User: How does a small helical protein grip a surface where greasy side chains, which favor burial, lie close to acidic ones, which favor water? My target is a type II toxin-antitoxin system RelE/ParE family toxin from Verrucomicrobiota.

Target: MAEEQFRVVFTERAGADLEDIVGYWSDRNDPERGVQYAHDLPHEAVRTLSRPSEARSGGYLLRSDYPEVEELSVFKRSYRILYLVKESEVEVEVLRFWPSRRDEPFQGRQRR

Starting 79-residue minibinder: QSKEEGYSSEQIVELILATIAAYISLARLILQENGKNTSREELVKKLEEKLKEKIEKYKDRLTEENIEEIIKKFEEAIQ

A model of the two together, with the target as the first chain:
């Protein structure tokens, strides 16, 4: 219970990803759902990743580019939160809010 | 060709407002969790800059009334 808390911070790219999520749901005539996800994703990141035990054991690292990048699947695996644990700064930096590998939802959000 | 070209002006207003609501929600979270290291004034300034950016991006497809509505709702939301 006396676990030291990480500060959770967000990159500009993560903010842009929330914008893309809003756009996806707006395209489906459900902008309120987009807004709800854009609210819920950062809040879930803070709730879970501010706890170091959760941040260090959050899930699979991305295999492609950076072994340090960790992943948290949320909302029945609808979205993935990609983050870095910065031990020396006592913080977690959220890099991306990424829809799961479902087709089509975000055409400007490509995995290269 | 962007995905937004099929939107009506009403849909563009809704998209801008939804986008800005998401950023306001994020700003409020940042203040709650990092208030010691983050200025409310700086976050409001960034929100204003984002709003201006979105209005400018779509200004040729927005009426003056649309822009007034967007600004009014933004001001209400940052209270």
């Amino acid at each position: 219970m006396a676990e030291e808390q990480f500060r959770v911070v967000f990159t500009e790219r993560a903010g842009a990803d929330l914008e893309d999520i809003v756009g996806y749901w707006s395209d489906r005539n459900d902008p309120e759902r987009g807004v709800q996800y854009a609210h819920d994703l950062p809040h879930e990141a803070v709730r879970t990743l501010s706890r170091p035990s959760e941040a260090r054991s959050g899930g699979y690292l991305l295999r492609s580019d950076y072994p340090e990048v960790e992943e948290l699947s949320v909302f029945k695996r609808s979205y993935r939160i990609l983050y870095l644990v910065k031990e020396s700064e006592v913080e977690v930096e959220v890099l991306r809010f990424w829809p799961s590998r479902r087709d089509e939802p975000f055409q400007g959000r490509q995995r290269r | 060709q962007s995905k937004e070209e099929g939107y009506s002006s009403e849909q563009i207003v809704e998209l801008i407002l939804a986008t800005i609501a998401a950023y306001i929600s994020l700003a409020r979270l940042i203040l709650q969790e990092n208030g010691k290291n983050t200025s409310r004034e700086e976050l409001v300034k960034k929100l204003e800059e984002k709003l201006k950016e979105k209005i400018e991006k779509y200004k040729d497809r927005l009426t003056e009334e649309n822009i007034e509505e967007i600004i009014k709702k933004f001001e209400e939301a940052i209270q």

Expert: It has to cover nonpolar surface while giving polar groups either partners or access to water. This design lays its first helix across target helices and a strand. All structures and binding effects here are computed, not measured. Each round changes the incumbent, the best binder so far, and is judged against it.

User: Binder Glu14, in helix 1, rests against target Pro31. Does E14Q make it bind better?

Expert: No, predicted binding is far worse, so the starting design stays. Gln14 keeps no lasting contact with the target. The change removes a charge while preserving size, and the lost proline contact hardly explains so large a drop.

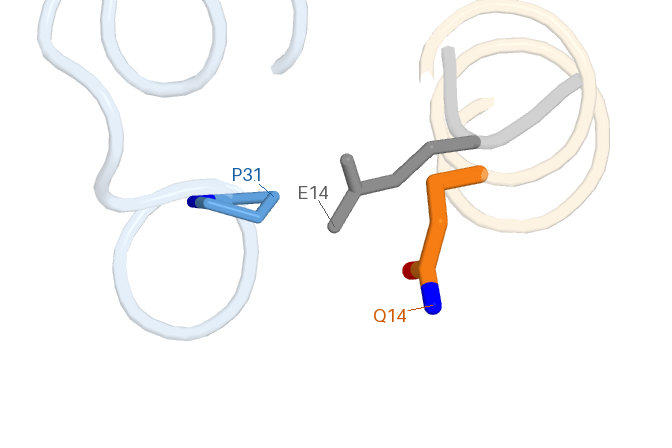
E14Q near target Pro31, with the old side chain gray, the new one orange and target residues blue. These views use one predicted model apiece and draw its polar contacts as dashes; the text follows the consensus of the predictions, so the two can differ.

User: Farther along helix 1, Glu33 touches target Val46. What is the expected affinity change for E33Q?

Expert: An increase, making this the incumbent. Gln33 keeps the Val46 contact, meets target Val8 and hydrogen-bonds to its backbone, although binder Tyr7 stops packing against target Asp27. A neutral amide probably suits these valines better than a carboxylate, and it can donate a hydrogen bond as well as accept one.

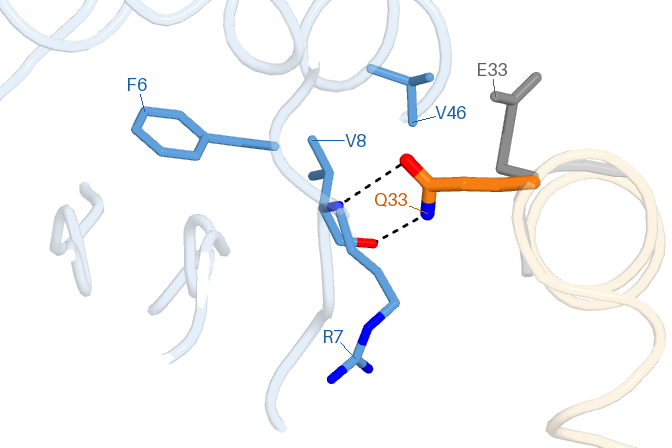
E33Q beside target Phe6, Arg7, Val8 and Val46.

User: In helix 1, Ala18 grazes target Val22 and Val35, and Ile30 grazes target Phe10. Lys54, in helix 2, forms a salt bridge with target Glu19. Any binding penalty from A18E, I30V and K54R together?

Expert: Yes, a large predicted penalty, so none is kept. The pose shifts: Glu18 meets target Pro31, Val30 sits against Phe10, and Arg54 pairs with target Asp27. Binder Lys3 and Tyr7 lose their hold on Asp27, while Tyr7, Leu15 and Thr19 find new contacts. The rearrangement may be the cost, but no single change can be blamed.

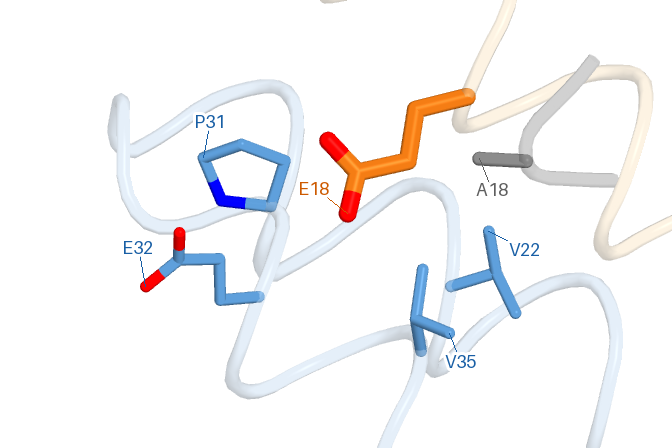
A18E among target Val22, Pro31, Glu32 and Val35.

User: Binder Leu29, in helix 1, nestles among target Phe10, Pro42, His43 and Val46. Binder Glu14 touches Pro31, and Ala18 skims Val22 and Val35. True or false: E14L, A18V and L29I together would outperform the incumbent.

Expert: False, the variant is predicted to fall far short and is dropped. It has no reliable placement on the target, leaving no contacts to explain the loss.

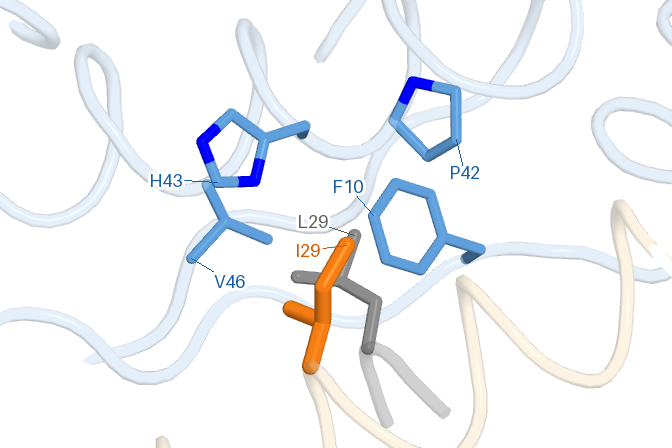
L29I with target Phe10, Pro42, His43 and Val46.

User: Does combining L29I, I30L and Q33E improve binding? Leu29 occupies that four-residue target patch, Ile30 brushes Phe10, and Gln33 holds Val8 and Val46.

Expert: No, computed binding is far worse, and the incumbent stands. Ile29 reaches the same four residues and Leu30 still only brushes Phe10, but Glu33 loses Val8 and scarcely reaches Val46. Undoing the earlier gain probably contributes, though isoleucine's different branching may also matter.

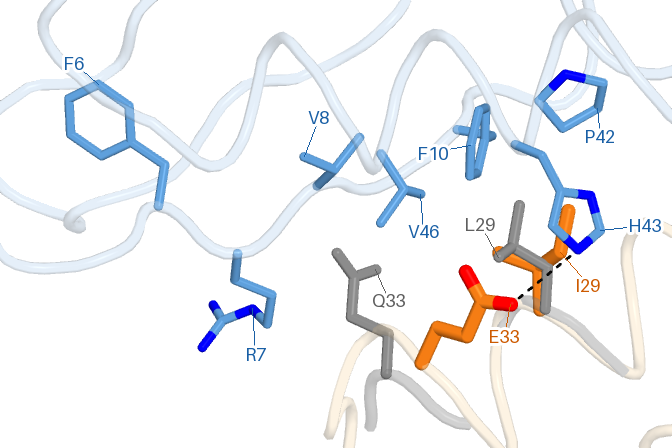
L29I and Q33E near target Val8, Phe10, Pro42, His43 and Val46.

User: What affinity change is expected from L29S alone, replacing the leucine on the target's Phe10 patch?

Expert: A large predicted decrease, so Leu29 stays. No dependable bound arrangement emerges. This change isolates the position, and suggests that small, polar serine cannot replace the nonpolar surface that leucine buries.

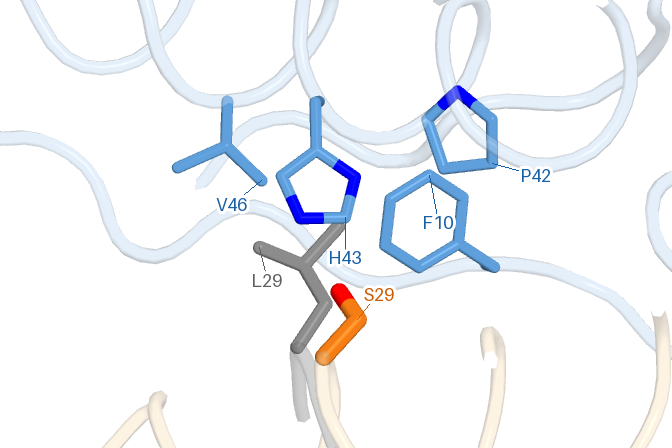
L29S overlaid on the earlier pose, with target Phe10, Pro42, His43 and Val46.

User: Any penalty from A18G, L29A and Q33Y? Ala18 lightly touches target Val22 and Val35, Leu29 covers the Phe10 patch, and Gln33 bonds to the Val8 backbone.

Expert: Yes, a heavy one in the prediction, and all three are discarded. The binder cannot be placed with confidence. Glycine may loosen the helix, alanine may underfill the patch, and tyrosine may not fit where the amide does, but these effects cannot be separated.

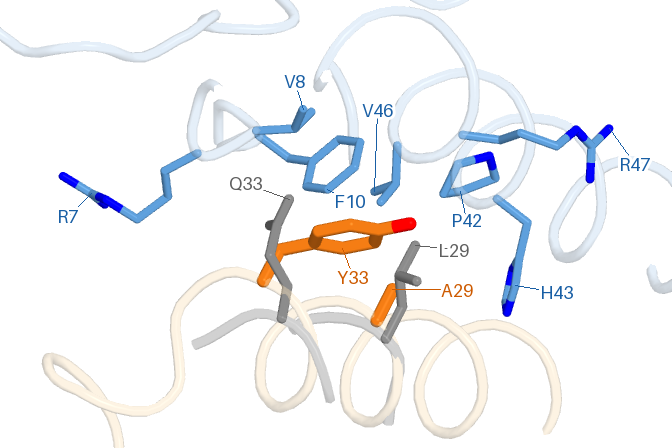
Q33Y and L29A overlaid on the earlier pose, near target Val8, Phe10, Pro42 and Val46.

User: In helix 1, Tyr23 touches and hydrogen-bonds to target Glu19, Leu26 lies on Phe10 and Pro42, and Gln33 meets Val8 and Val46. True or false: Y23D, L26I and Q33Y would beat the incumbent.

Expert: False, the trio is expected to bind far worse and is not kept. Its pose is uncertain. Aspartate near target Glu19 could be repelled, although either accompanying change could also disturb the fit.

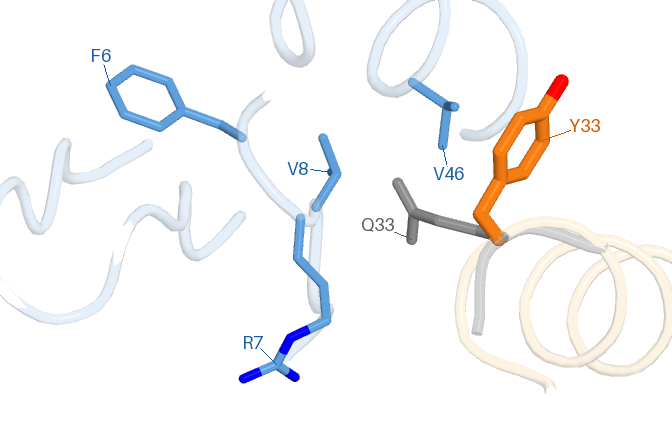
Q33Y overlaid on the earlier pose, beside target Phe6, Arg7, Val8 and Val46.

User: Ser25 in helix 1 just reaches target His39 and His43, loop residue Asn34 grazes target Arg7, and Lys54 pairs with Glu19. Do S25N, N34D and K54Y make the binder bind better?

Expert: No, modelled binding is worse, so the incumbent remains. Asn25 leans on His39 and hydrogen-bonds to His43, Asp34 forms a salt bridge with Arg7, and Tyr54 touches and hydrogen-bonds to Glu19. However, the Glu19 salt bridge is gone and binder Leu29 loses target Phe10. Those losses may outweigh the new polar contacts, which must compete with water.

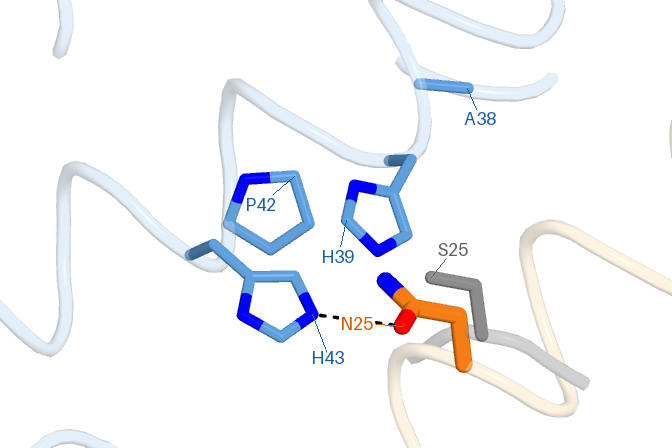
S25N beside target Ala38, His39, Pro42 and His43.

User: Binder Lys3, in a loop, rests on target Asp27, while Leu29 covers the Phe10 patch and Lys54 bridges to Glu19. What is the expected affinity change for K3Q, L29E and K54A?

Expert: A large computed decrease, and nothing carries forward. There is no trustworthy pose to inspect. Burying a carboxylate on a mostly nonpolar patch is a plausible cost, as is removing a salt bridge.

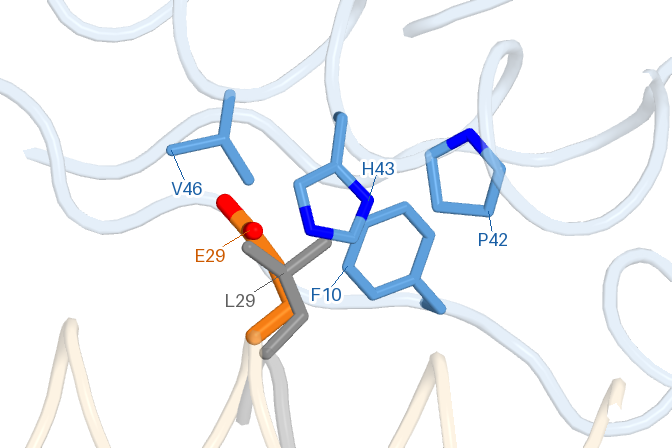
L29E overlaid on the earlier pose, with target Phe10, Pro42, His43 and Val46.

User: Binder Glu14 still touches target Pro31. Any penalty from E14Q now that Gln33 is present?

Expert: Yes, again a large predicted penalty, so the incumbent is unchanged. This time the binder has no convincing placement, and the contacts do not explain why.

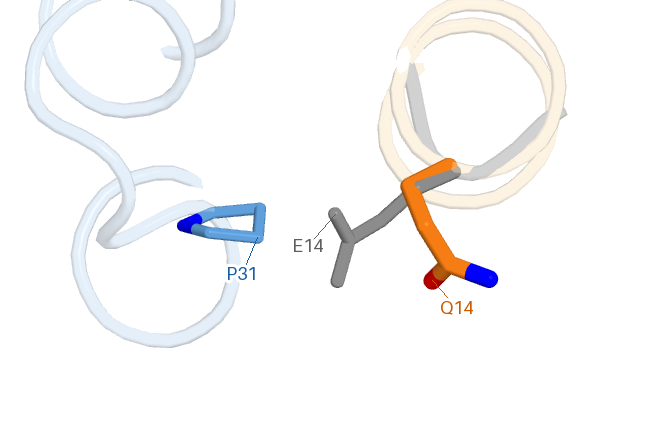
E14Q overlaid on the earlier pose, near target Pro31.

User: Take E14Q, Y23R and N66Q together. Glu14 touches target Pro31, Tyr23 bonds to target Glu19, and Asn66 in helix 3 has no regular target partner. True or false: this variant would outperform the incumbent.

Expert: True, it is predicted to bind better, and all three changes enter the new incumbent. Arg23 forms salt bridges with target Glu12 and Glu19 and lies against Gly15 and Glu19. Binder Lys50, in helix 2, also pairs with Glu12. Neither glutamine holds a target contact. Positive charge facing two carboxylates is the likeliest benefit, but this round does not isolate it, or explain why E14Q is tolerated here.

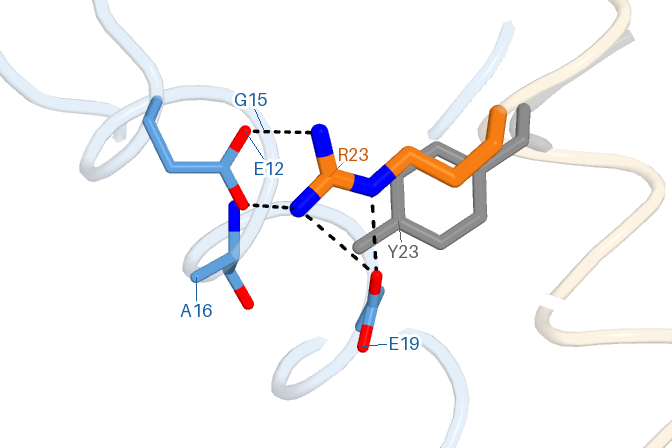
Y23R with target Glu12, Gly15, Ala16 and Glu19.

User: Binder Lys52, in helix 2, has no persistent contact with the target. Does K52A improve binding?

Expert: No, predicted binding stays about the same, and Lys52 is retained. Alanine makes no lasting contact either, though binder Ile30 settles against target Phe10. The position probably lies outside the working interface.

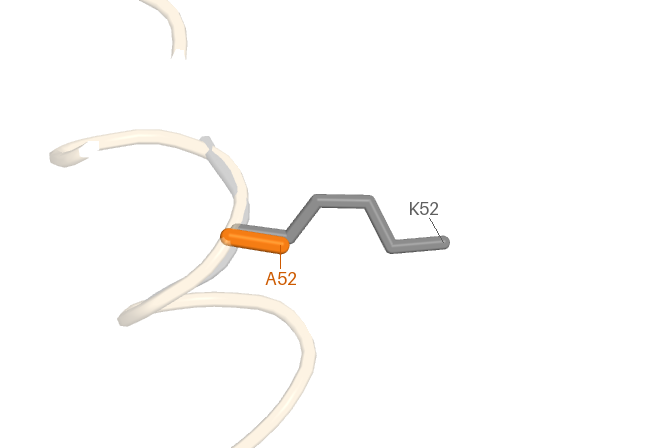
K52A on the binder, with no target residue close enough to draw.

User: Binder Arg23 bridges target Glu12 and Glu19 and touches Gly15. What affinity change is expected for R23A?

Expert: A predicted decrease, so Arg23 stays. Ala23 loses those contacts, and binder Lys50 switches from Glu12 to Glu19. This single change supports a contribution from the arginine itself, probably through its reach and charge.

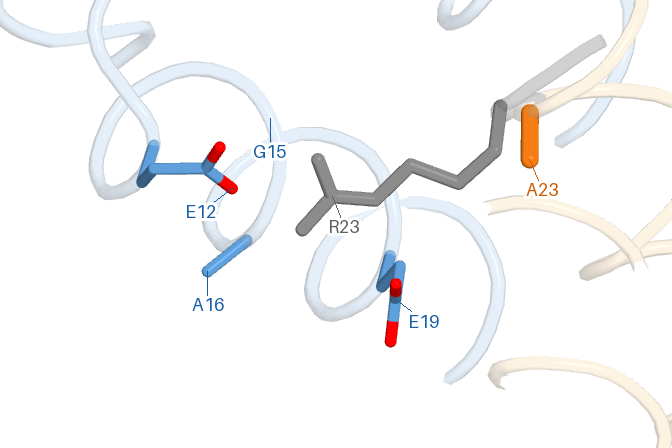
R23A with target Glu12, Gly15, Ala16 and Glu19.

User: Binder loop residues Asn37 and Thr38, like Lys52, lack steady target partners. Any penalty from N37E, T38V and K52A?

Expert: None is predicted, and no bonus either, so the incumbent holds. Glu37 gains a salt bridge with target Arg7, Val38 and Ala52 remain unengaged, and binder Ile30 again meets Phe10. A salt bridge from a loop may only repay the cost of shedding water and restricting motion.

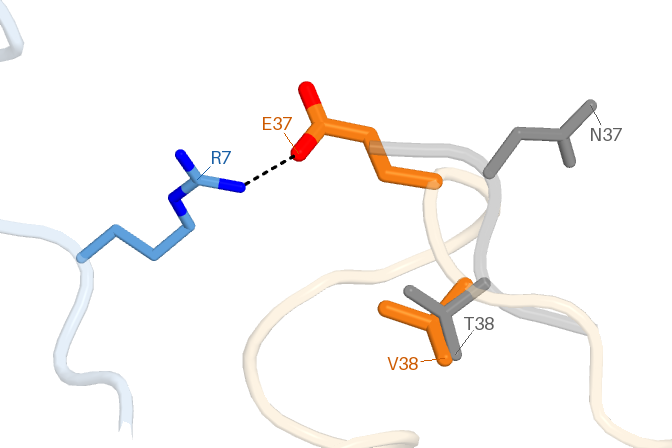
N37E and T38V shown with target Arg7.

User: Binder Tyr7, in a loop, hydrogen-bonds to the side chain and backbone of target Asp27. Arg23 pairs with Glu12 and Glu19, and Gln33 bonds to Val8. True or false: Y7R, R23Y and Q33M would outperform the incumbent.

Expert: False, computed binding is far weaker, and the set is rejected. The binder adopts a different pose. Arg7 hydrogen-bonds to target Asn29, Tyr23 bonds to the backbone of target Glu19 and Gly23 while touching Glu19 and Val22, and Met33 lies on target Phe10 and Pro42. Replacing three polar anchors at once may remove what holds the earlier alignment.

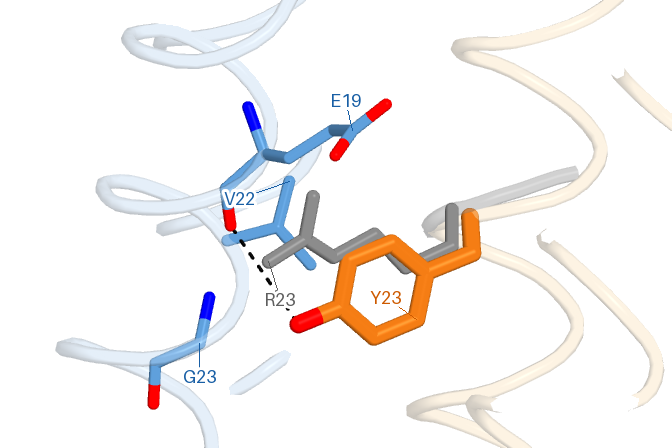
R23Y near target Glu19, Val22 and Gly23, with the old binder overlaid on the new pose.

User: Binder Lys3 touches target Asp27, Thr19 in helix 1 touches target Glu19, and Leu29 covers the Phe10 patch. Do K3L, T19Y and L29D improve binding?

Expert: No, predicted binding is far worse, and they are not adopted. No credible pose is found. Short, charged aspartate seems poorly suited to leucine's patch, though the bulky tyrosine or the lost lysine could contribute.

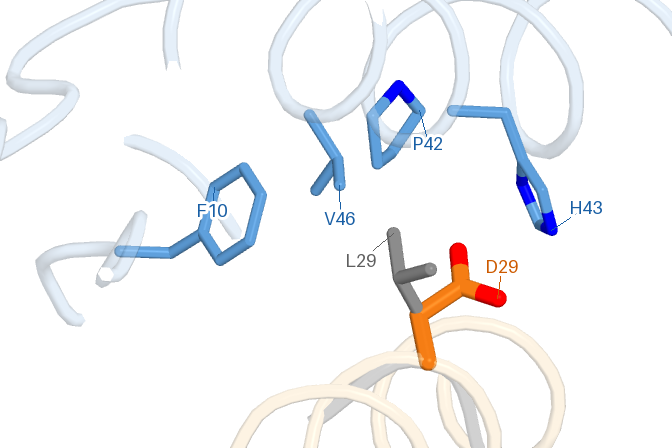
L29D overlaid on the earlier pose, with target Phe10, Pro42, His43 and Val46.

User: Which design is best overall?

Expert: The one carrying E14Q, Y23R, E33Q and N66Q. It is predicted to bind far better than the start, with a confidently modelled interface.

Final sequence: QSKEEGYSSEQIVQLILATIAARISLARLILQQNGKNTSREELVKKLEEKLKEKIEKYKDRLTEEQIEEIIKKFEEAIQ

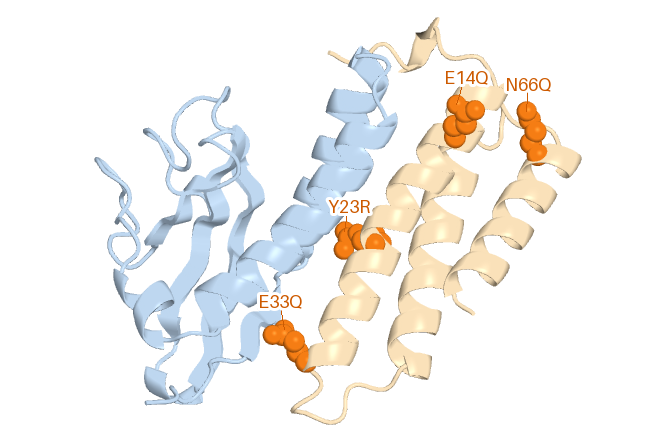
The whole final complex, with the target pale blue, the binder pale orange and side chains that differ from the start as orange spheres.

User: What does this target want from a binder?

Expert: The predictions favor a helix with a nonpolar anchor flanked by matched polar groups. Binder Leu26 and Leu29 cover target Phe10 and Pro42, with Leu29 also reaching His43 and Val46. Every variant replacing Leu29 fares far worse, although only serine is tried alone. At binder position 33, neutral glutamine is favored over glutamate and bonds to the target's Val8 backbone.

Facing target Glu12 and Glu19, the predictions favor long, positive side chains: binder Arg23 reaches both, Lys50 pairs with Glu12, and Lys54 with Glu19, which binder Thr19 also touches. Binder Lys3 and Tyr7 hold target Asp27.

They argue against small or charged residues at binder position 29, trimming Arg23 to alanine, and making E14Q on its own. Extra salt bridges to target Arg7 bring no predicted gain in the combinations tried, so they are no reason to give up the established contacts.